# Swapping residues in a minibinder against a DUF1579 protein

The target is a DUF1579 domain-containing protein from Actinomycetes.

Target sequence: MNDFDFLVGTWDVINRWRRDFIDESAEWMEEFPSVLTSTSHLENRANFSECIYPTRGFSAITLRFYDPKTELWSDYWASQRHPGVIAAPVVGRIEDGRGEFHGADVQDGVPVKVRFIWSDITANSAEWEQAMSVDAGKTWITNWTSSLRRHS

Starting binder sequence: MTLKEKIDAFKEEKLDELYNYPFPGGRPSPKIQELLKELKKEYKKAKESGEEEEFKKEHPSVVLRL

All structures and outcomes here are computed predictions, with no experimental confirmation.

## Design 1: Leu18Gln + Arg65Asn

In the starting binder, the first baseline, Leu18 rests against the target's Trp17, Arg19 and Phe21. Binder Arg65 forms salt bridges with target Asp20 and Asp108 and lies against Ile22. What happens when both become amides?

Result: The design scores far below the baseline and has no reliable pose. Losing either the hydrophobic packing or the charge pairing could be responsible.

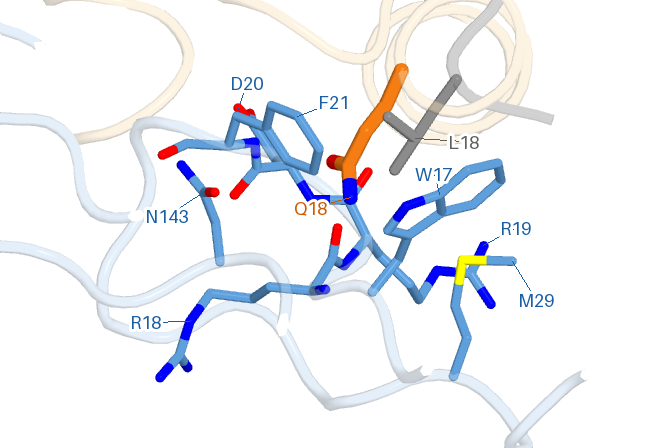
Leu18Gln laid onto the earlier pose near target Trp17, Arg19 and Phe21, with the old side chain gray, the new one orange and target residues blue. In every panel, a dashed line is a polar contact in that particular model; the discussion ignores those that don't recur across predictions.

## Design 2: Leu15Val + Tyr19Lys

In the binder's first helix, Leu15 contacts target Arg19 and Met29, and Tyr19 contacts target Arg56. How do valine and lysine compare?

Result: The pair is predicted to improve binding and becomes the baseline. Val15 keeps leucine's partners. Lys19 touches target Met29 as well as Arg56, and the backbones of binder Lys19 and Asn20 hydrogen-bond to target Arg81. The helix may sit more snugly, though neither swap can be credited alone.

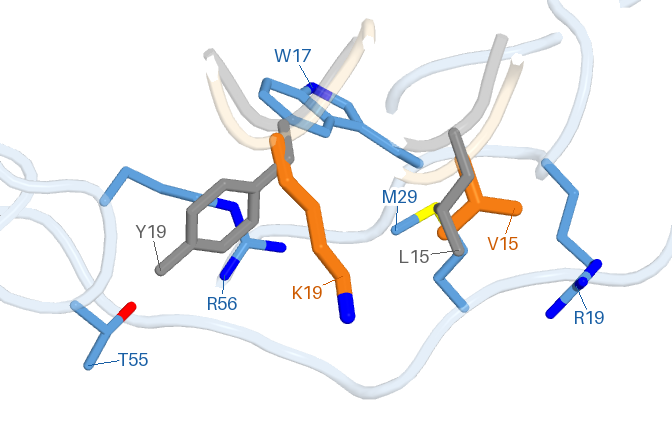
Leu15Val + Tyr19Lys beside target Arg19, Met29 and Arg56.

## Design 3: Arg65Tyr

Arg65, in the binder's fourth helix, pairs with target Asp20 and Asp108 and touches Ile22. Can tyrosine take its place?

Result: The design scores far below the baseline, and its placement is uncertain. Tyrosine offers packing surface but no positive charge, which the aspartates probably require.

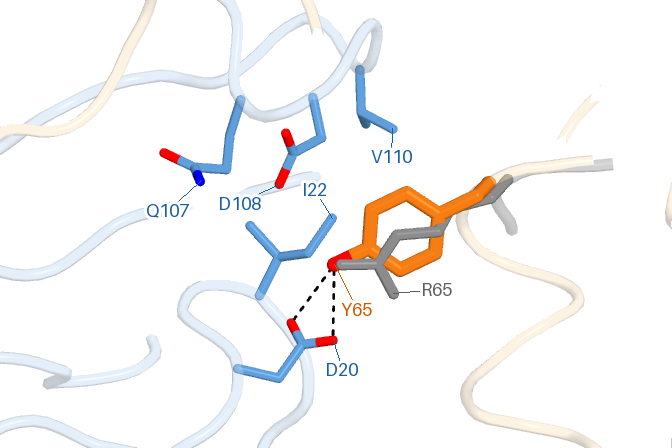
Arg65Tyr near target Asp20, Ile22 and Asp108.

## Design 4: Lys11Tyr

Binder Lys11, in the first helix, has no lasting contact with the target. What does an aromatic ring do here?

Result: The swap is predicted to impair binding severely. Tyr11 meets target Arg19 and Asp20 and hydrogen-bonds to Asp23. Binder Ser61 moves its hydrogen bond from target Asp23 to Asp20, and binder Lys19 loses its bond to target Arg81. The ring may disturb the fit, but these contacts do not clearly explain so large a drop.

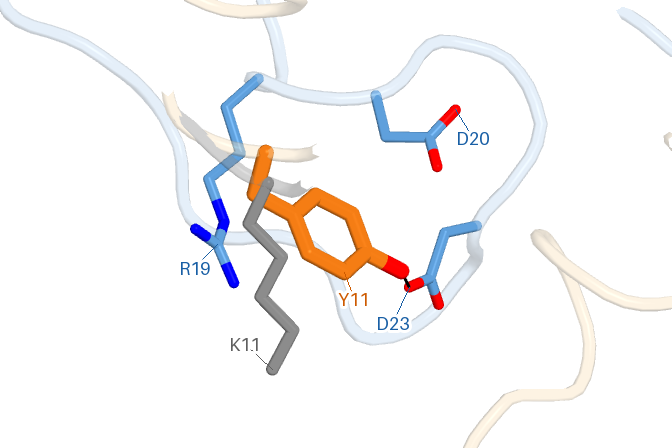
Lys11Tyr with target Arg19, Asp20 and Asp23.

## Design 5: Lys11Pro + Leu18His

Binder Lys11 has no regular partner, whereas Leu18 sits against target Trp17, Arg19 and Phe21. How does the helix fare with proline and histidine?

Result: This design falls far below the baseline, with no dependable binding arrangement. Proline may break the helix, and histidine may be too polar for the aromatic patch. Their effects cannot be separated.

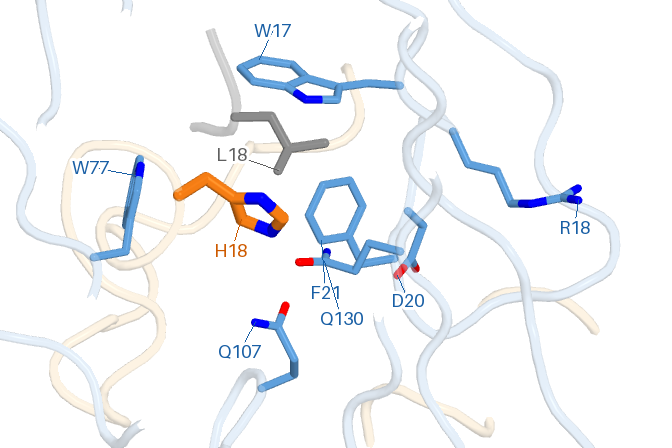
Leu18His, from Lys11Pro + Leu18His, laid onto the earlier pose near target Trp17, Phe21 and Trp77.

## Design 6: Pro24Leu

Pro24, in the binder's loop, only grazes target His82. Does leucine make a difference?

Result: The design scores about level with the baseline, which stays. Leu24 reaches target Trp77 and Ala87. The added packing may be offset by the loss of proline's rigidity.

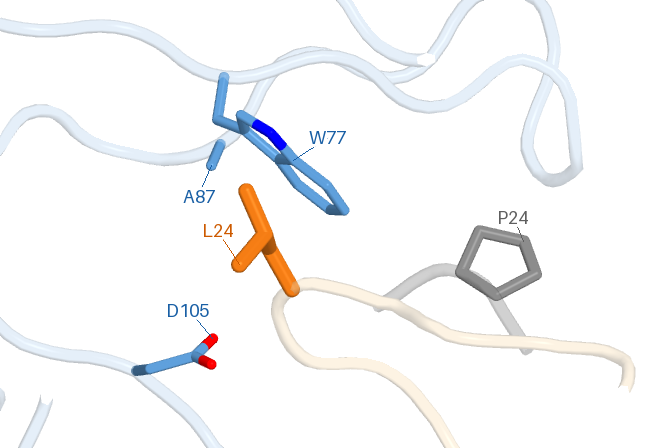
Pro24Leu near target Trp77 and Ala87, with the old binder laid onto the new pose.

## Design 7: Phe10Ala

Phe10, in the binder's first helix, makes only glancing contact with target Asp20. What follows from trimming it to alanine?

Result: Predicted binding is greatly impaired, and no trustworthy pose emerges. So faint a contact cannot explain this. The ring may instead support the binder's own fold.

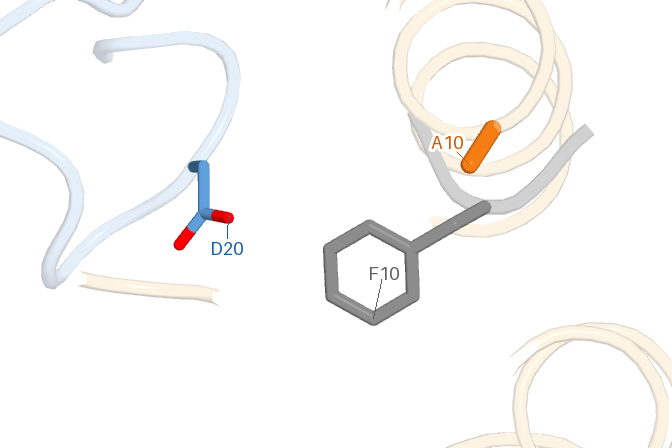
Phe10Ala near target Asp20.

## Design 8: Pro24Phe

Binder Pro24 still just brushes target His82. What does phenylalanine do in this loop position?

Result: Predicted binding is essentially unchanged, and the baseline stands. Phe24 lies against target Trp77, Ala87 and Asp105, while binder Lys19 loses its backbone bond to target Arg81. As with leucine, extra hydrophobic contact seems to bring no net benefit.

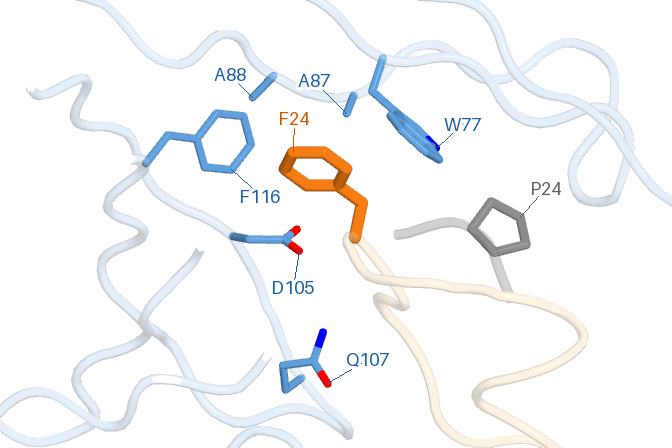
Pro24Phe near target Trp77, Ala87 and Asp105, with the old binder laid onto the new pose.

## Design 9: Gly26Ser

Gly26, in the binder's loop, shares a backbone hydrogen bond with target Gly109. How does a small polar side chain fare?

Result: The design ties roughly with the baseline and is not kept. Ser26 hydrogen-bonds to target His82 instead, and binder Phe23 gains contact with target Ala87. The exchange appears to be even.

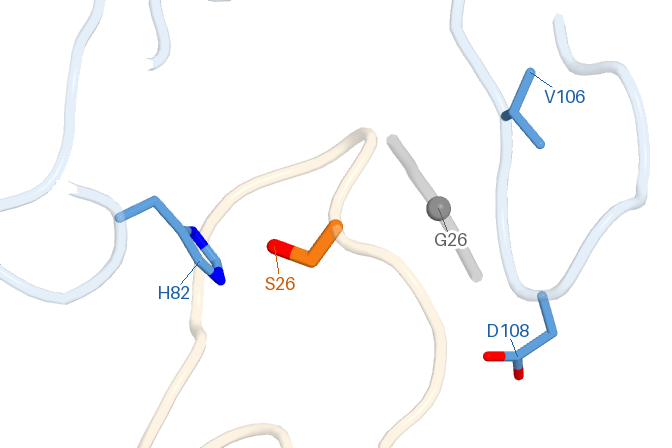
Gly26Ser with target His82, Val106 and Asp108.

## Design 10: Glu12Leu

Glu12, in the binder's first helix, pairs with target Arg19 in the starting model but has no consistent partner in the baseline. Does replacing it with leucine matter?

Result: The score hardly moves, so Glu12 stays. Leu12 finds no stable contact either, suggesting that this position adds little to the interface.

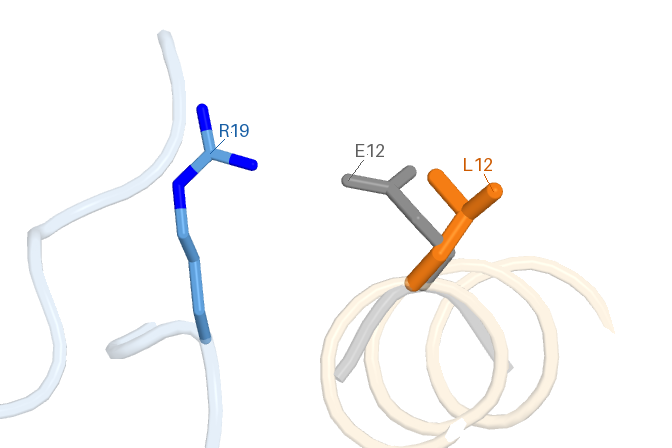
Glu12Leu near target Arg19.

## Design 11: Pro22Phe

Pro22, in the binder's loop, lightly touches target Arg81. What is the effect of a phenylalanine here?

Result: The design scores far below the baseline. Phe22 contacts target Ser79, Arg81 and His82, and binder Lys19 loses its backbone bond to Arg81. That bond also disappears harmlessly in Design 8, so a likelier cause is that proline shapes the loop or that the ring crowds this polar surface.

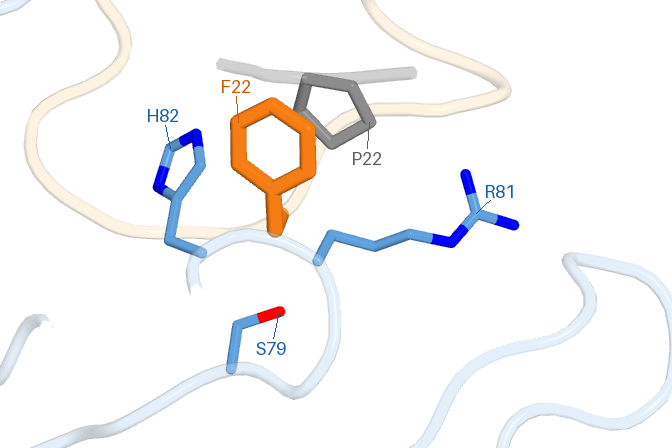
Pro22Phe near target Ser79, Arg81 and His82, with the old binder laid onto the new pose.

## Design 12: Ser61Ala

Ser61, in the binder's fourth helix, touches target Asp23 and hydrogen-bonds to it. What happens without the hydroxyl?

Result: The swap is predicted to improve binding and joins the baseline. Ala61 still rests on Asp23, without the hydrogen bond. Alanine favors helices more than serine does, which may outweigh the lost bond.

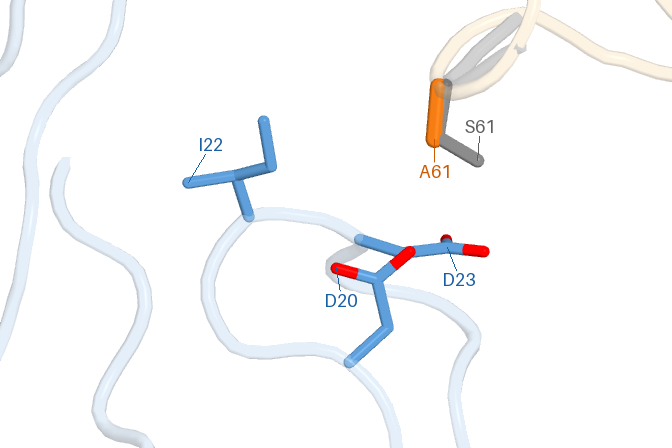
Ser61Ala beside target Asp20, Ile22 and Asp23.

## Design 13: Tyr21Gly

Tyr21, in the binder's loop, leans on target Arg81. How does the design respond to losing the whole side chain?

Result: It scores above the baseline and replaces it. The Gly21 backbone hydrogen-bonds to target Arg81, and binder Phe23 gains contact with target Trp17. Glycine's flexibility probably lets the loop settle into a better fit.

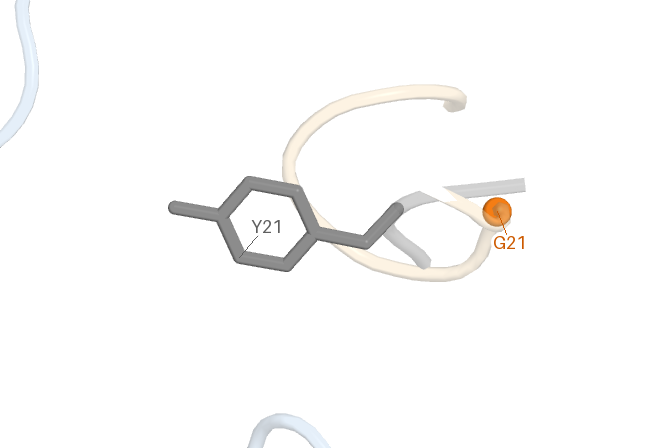
Tyr21Gly, with the old binder laid onto the new pose and no target residue close enough to be drawn.

## Design 14: Arg65His

Binder Arg65 still spans target Asp20 and Asp108 while touching Ile22. Can histidine do the same job?

Result: A large impairment of binding is predicted, with no credible pose. Histidine is shorter and mostly uncharged at neutral pH. Together with the tyrosine outcome, this suggests a need for arginine's charge and reach.

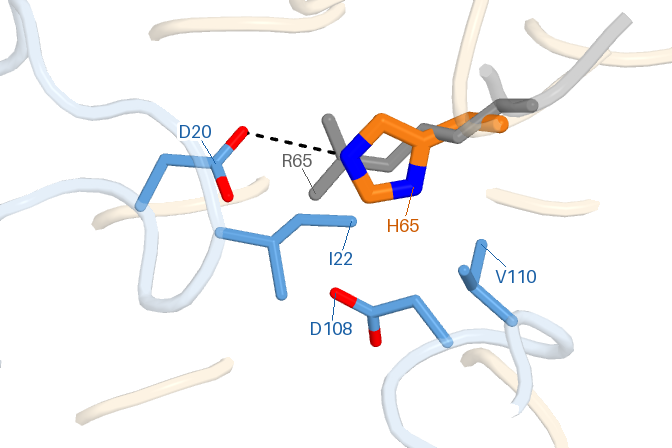
Arg65His near target Asp20, Ile22 and Asp108.

## Design 15: Arg27Leu

Arg27, in the binder's loop, has only marginal contact with target Asp108. What does an uncharged leucine change?

Result: The design scores above the baseline, and Leu27 is carried forward. It merely skims target Asp108 and Gly109, so the contacts do not explain the gain.

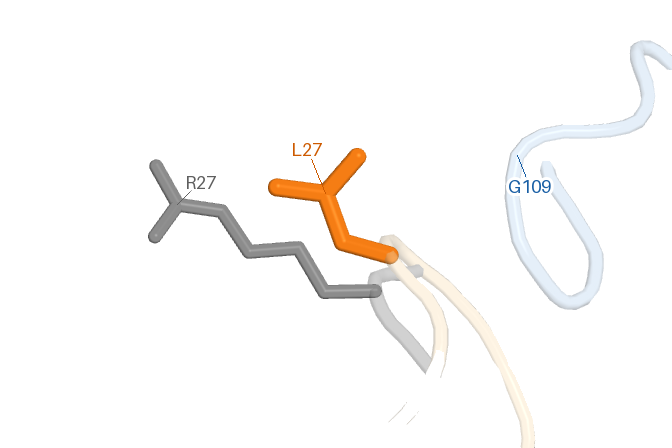
Arg27Leu near target Gly109.

## Design 16: Gly21Tyr

Binder Gly21 hydrogen-bonds to target Arg81 through its backbone. With Leu27 now present, how does the original tyrosine compare?

Result: The reversal is predicted to impair binding, so Gly21 stays. Tyr21 only brushes target Arg81 and His82. Binder Pro22 gains contact with Arg81, but binder Phe23 loses its backbone bond to His82 and its packing on target Trp144. The bulky ring seems to shift the loop, consistent with Design 13.

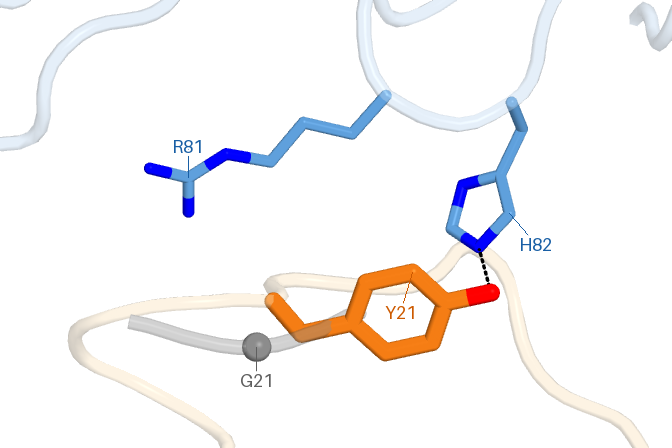
Gly21Tyr near target Arg81 and His82.

## Design 17: Leu18Asp

Binder Leu18 now nestles against target Trp17, Arg19, Phe21 and Met29, and its backbone bonds to Arg81. How does aspartate do beside these residues?

Result: The design scores far below the baseline. Asp18 forms a salt bridge with target Arg19 but gives up leucine's other partners. Binder Val15, Lys19 and Phe23 also lose contacts, while Pro22 and Leu64 gain some. A charge pair apparently cannot replace the hydrophobic packing, which also fits the designs containing Gln18 and His18.

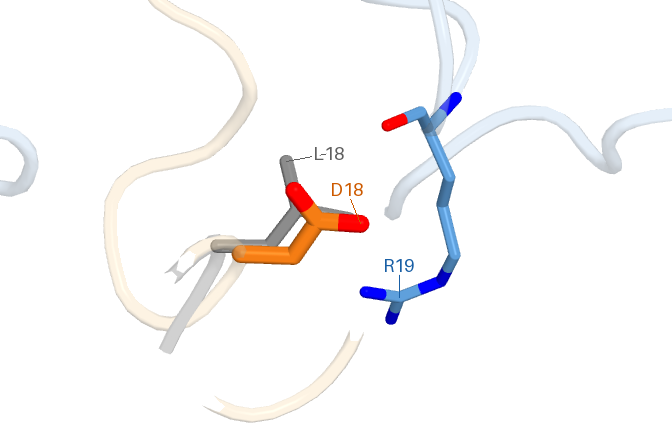
Leu18Asp beside target Arg19, with the old binder laid onto the new pose.

## Design 18: Gly26Arg

The backbone of binder Gly26 now hydrogen-bonds with the backbones of target Val106, Asp108 and Gly109. What does a long, positive side chain do here?

Result: The design scores about the same as the baseline, so Gly26 remains. Arg26 forms a salt bridge with target Asp105, rests on Val106 and keeps the backbone bonds to Asp108 and Gly109. Binder Gly25 also bonds to Asp108. As with serine, the side chain seems to matter little.

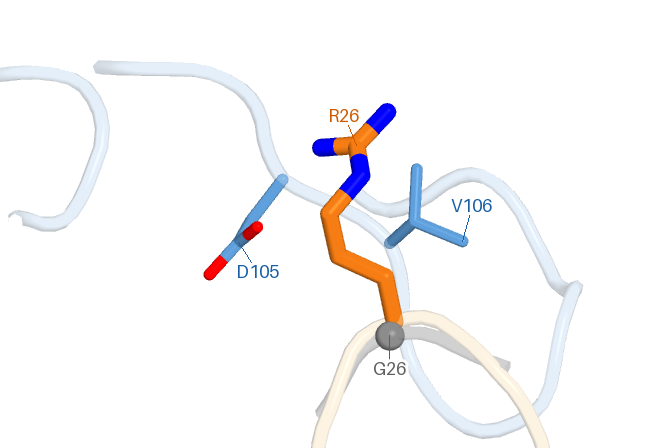
Gly26Arg with target Asp105 and Val106.

## The overall best and what the target wants

Design 15 is the best, combining Leu15Val + Tyr19Lys + Tyr21Gly + Arg27Leu + Ser61Ala. It scores far above the starting binder, and its interface is predicted with confidence.

Final binder sequence: MTLKEKIDAFKEEKVDELKNGPFPGGLPSPKIQELLKELKKEYKKAKESGEEEEFKKEHPAVVLRL

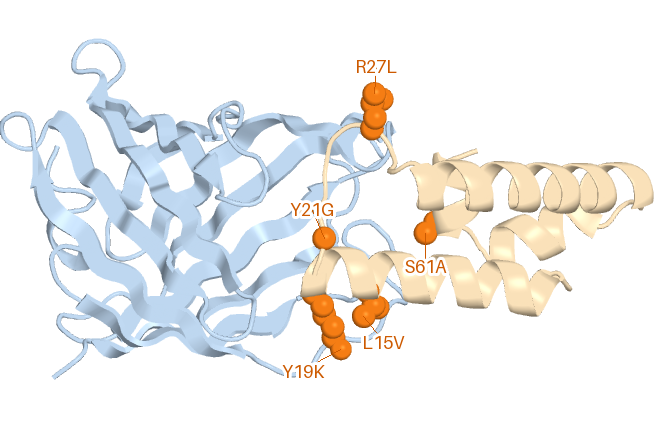
The whole final complex, with the target pale blue, the binder pale orange and the side chains that differ from the start as orange spheres.

The predictions favor a hydrophobic side chain at binder position 18, where leucine covers target Trp17, Phe21 and Met29, and a long, positive one at 65, where arginine pairs with target Asp20 and Asp108. Binder Phe23 lies against target Trp17, Trp77 and Trp144, and binder Lys14 pairs with target Asp108, though neither is tested by a swap.

Around these anchors, the favored binder has glycine at 21, letting its backbone reach target Arg81, along with proline at 22, leucine at 27, alanine at 61, and Val15 with Lys19 as a pair. Phe10 appears important despite little target contact. Positions 12, 24 and 26 tolerate the swaps tried but gain nothing from them.

The predictions argue against polar or charged residues at binder position 18, replacing Arg65, trimming Phe10, and placing large aromatic rings at 11, 21 or 22. Added contacts alone do not make a better design in these models, and the swaps that help all use smaller side chains.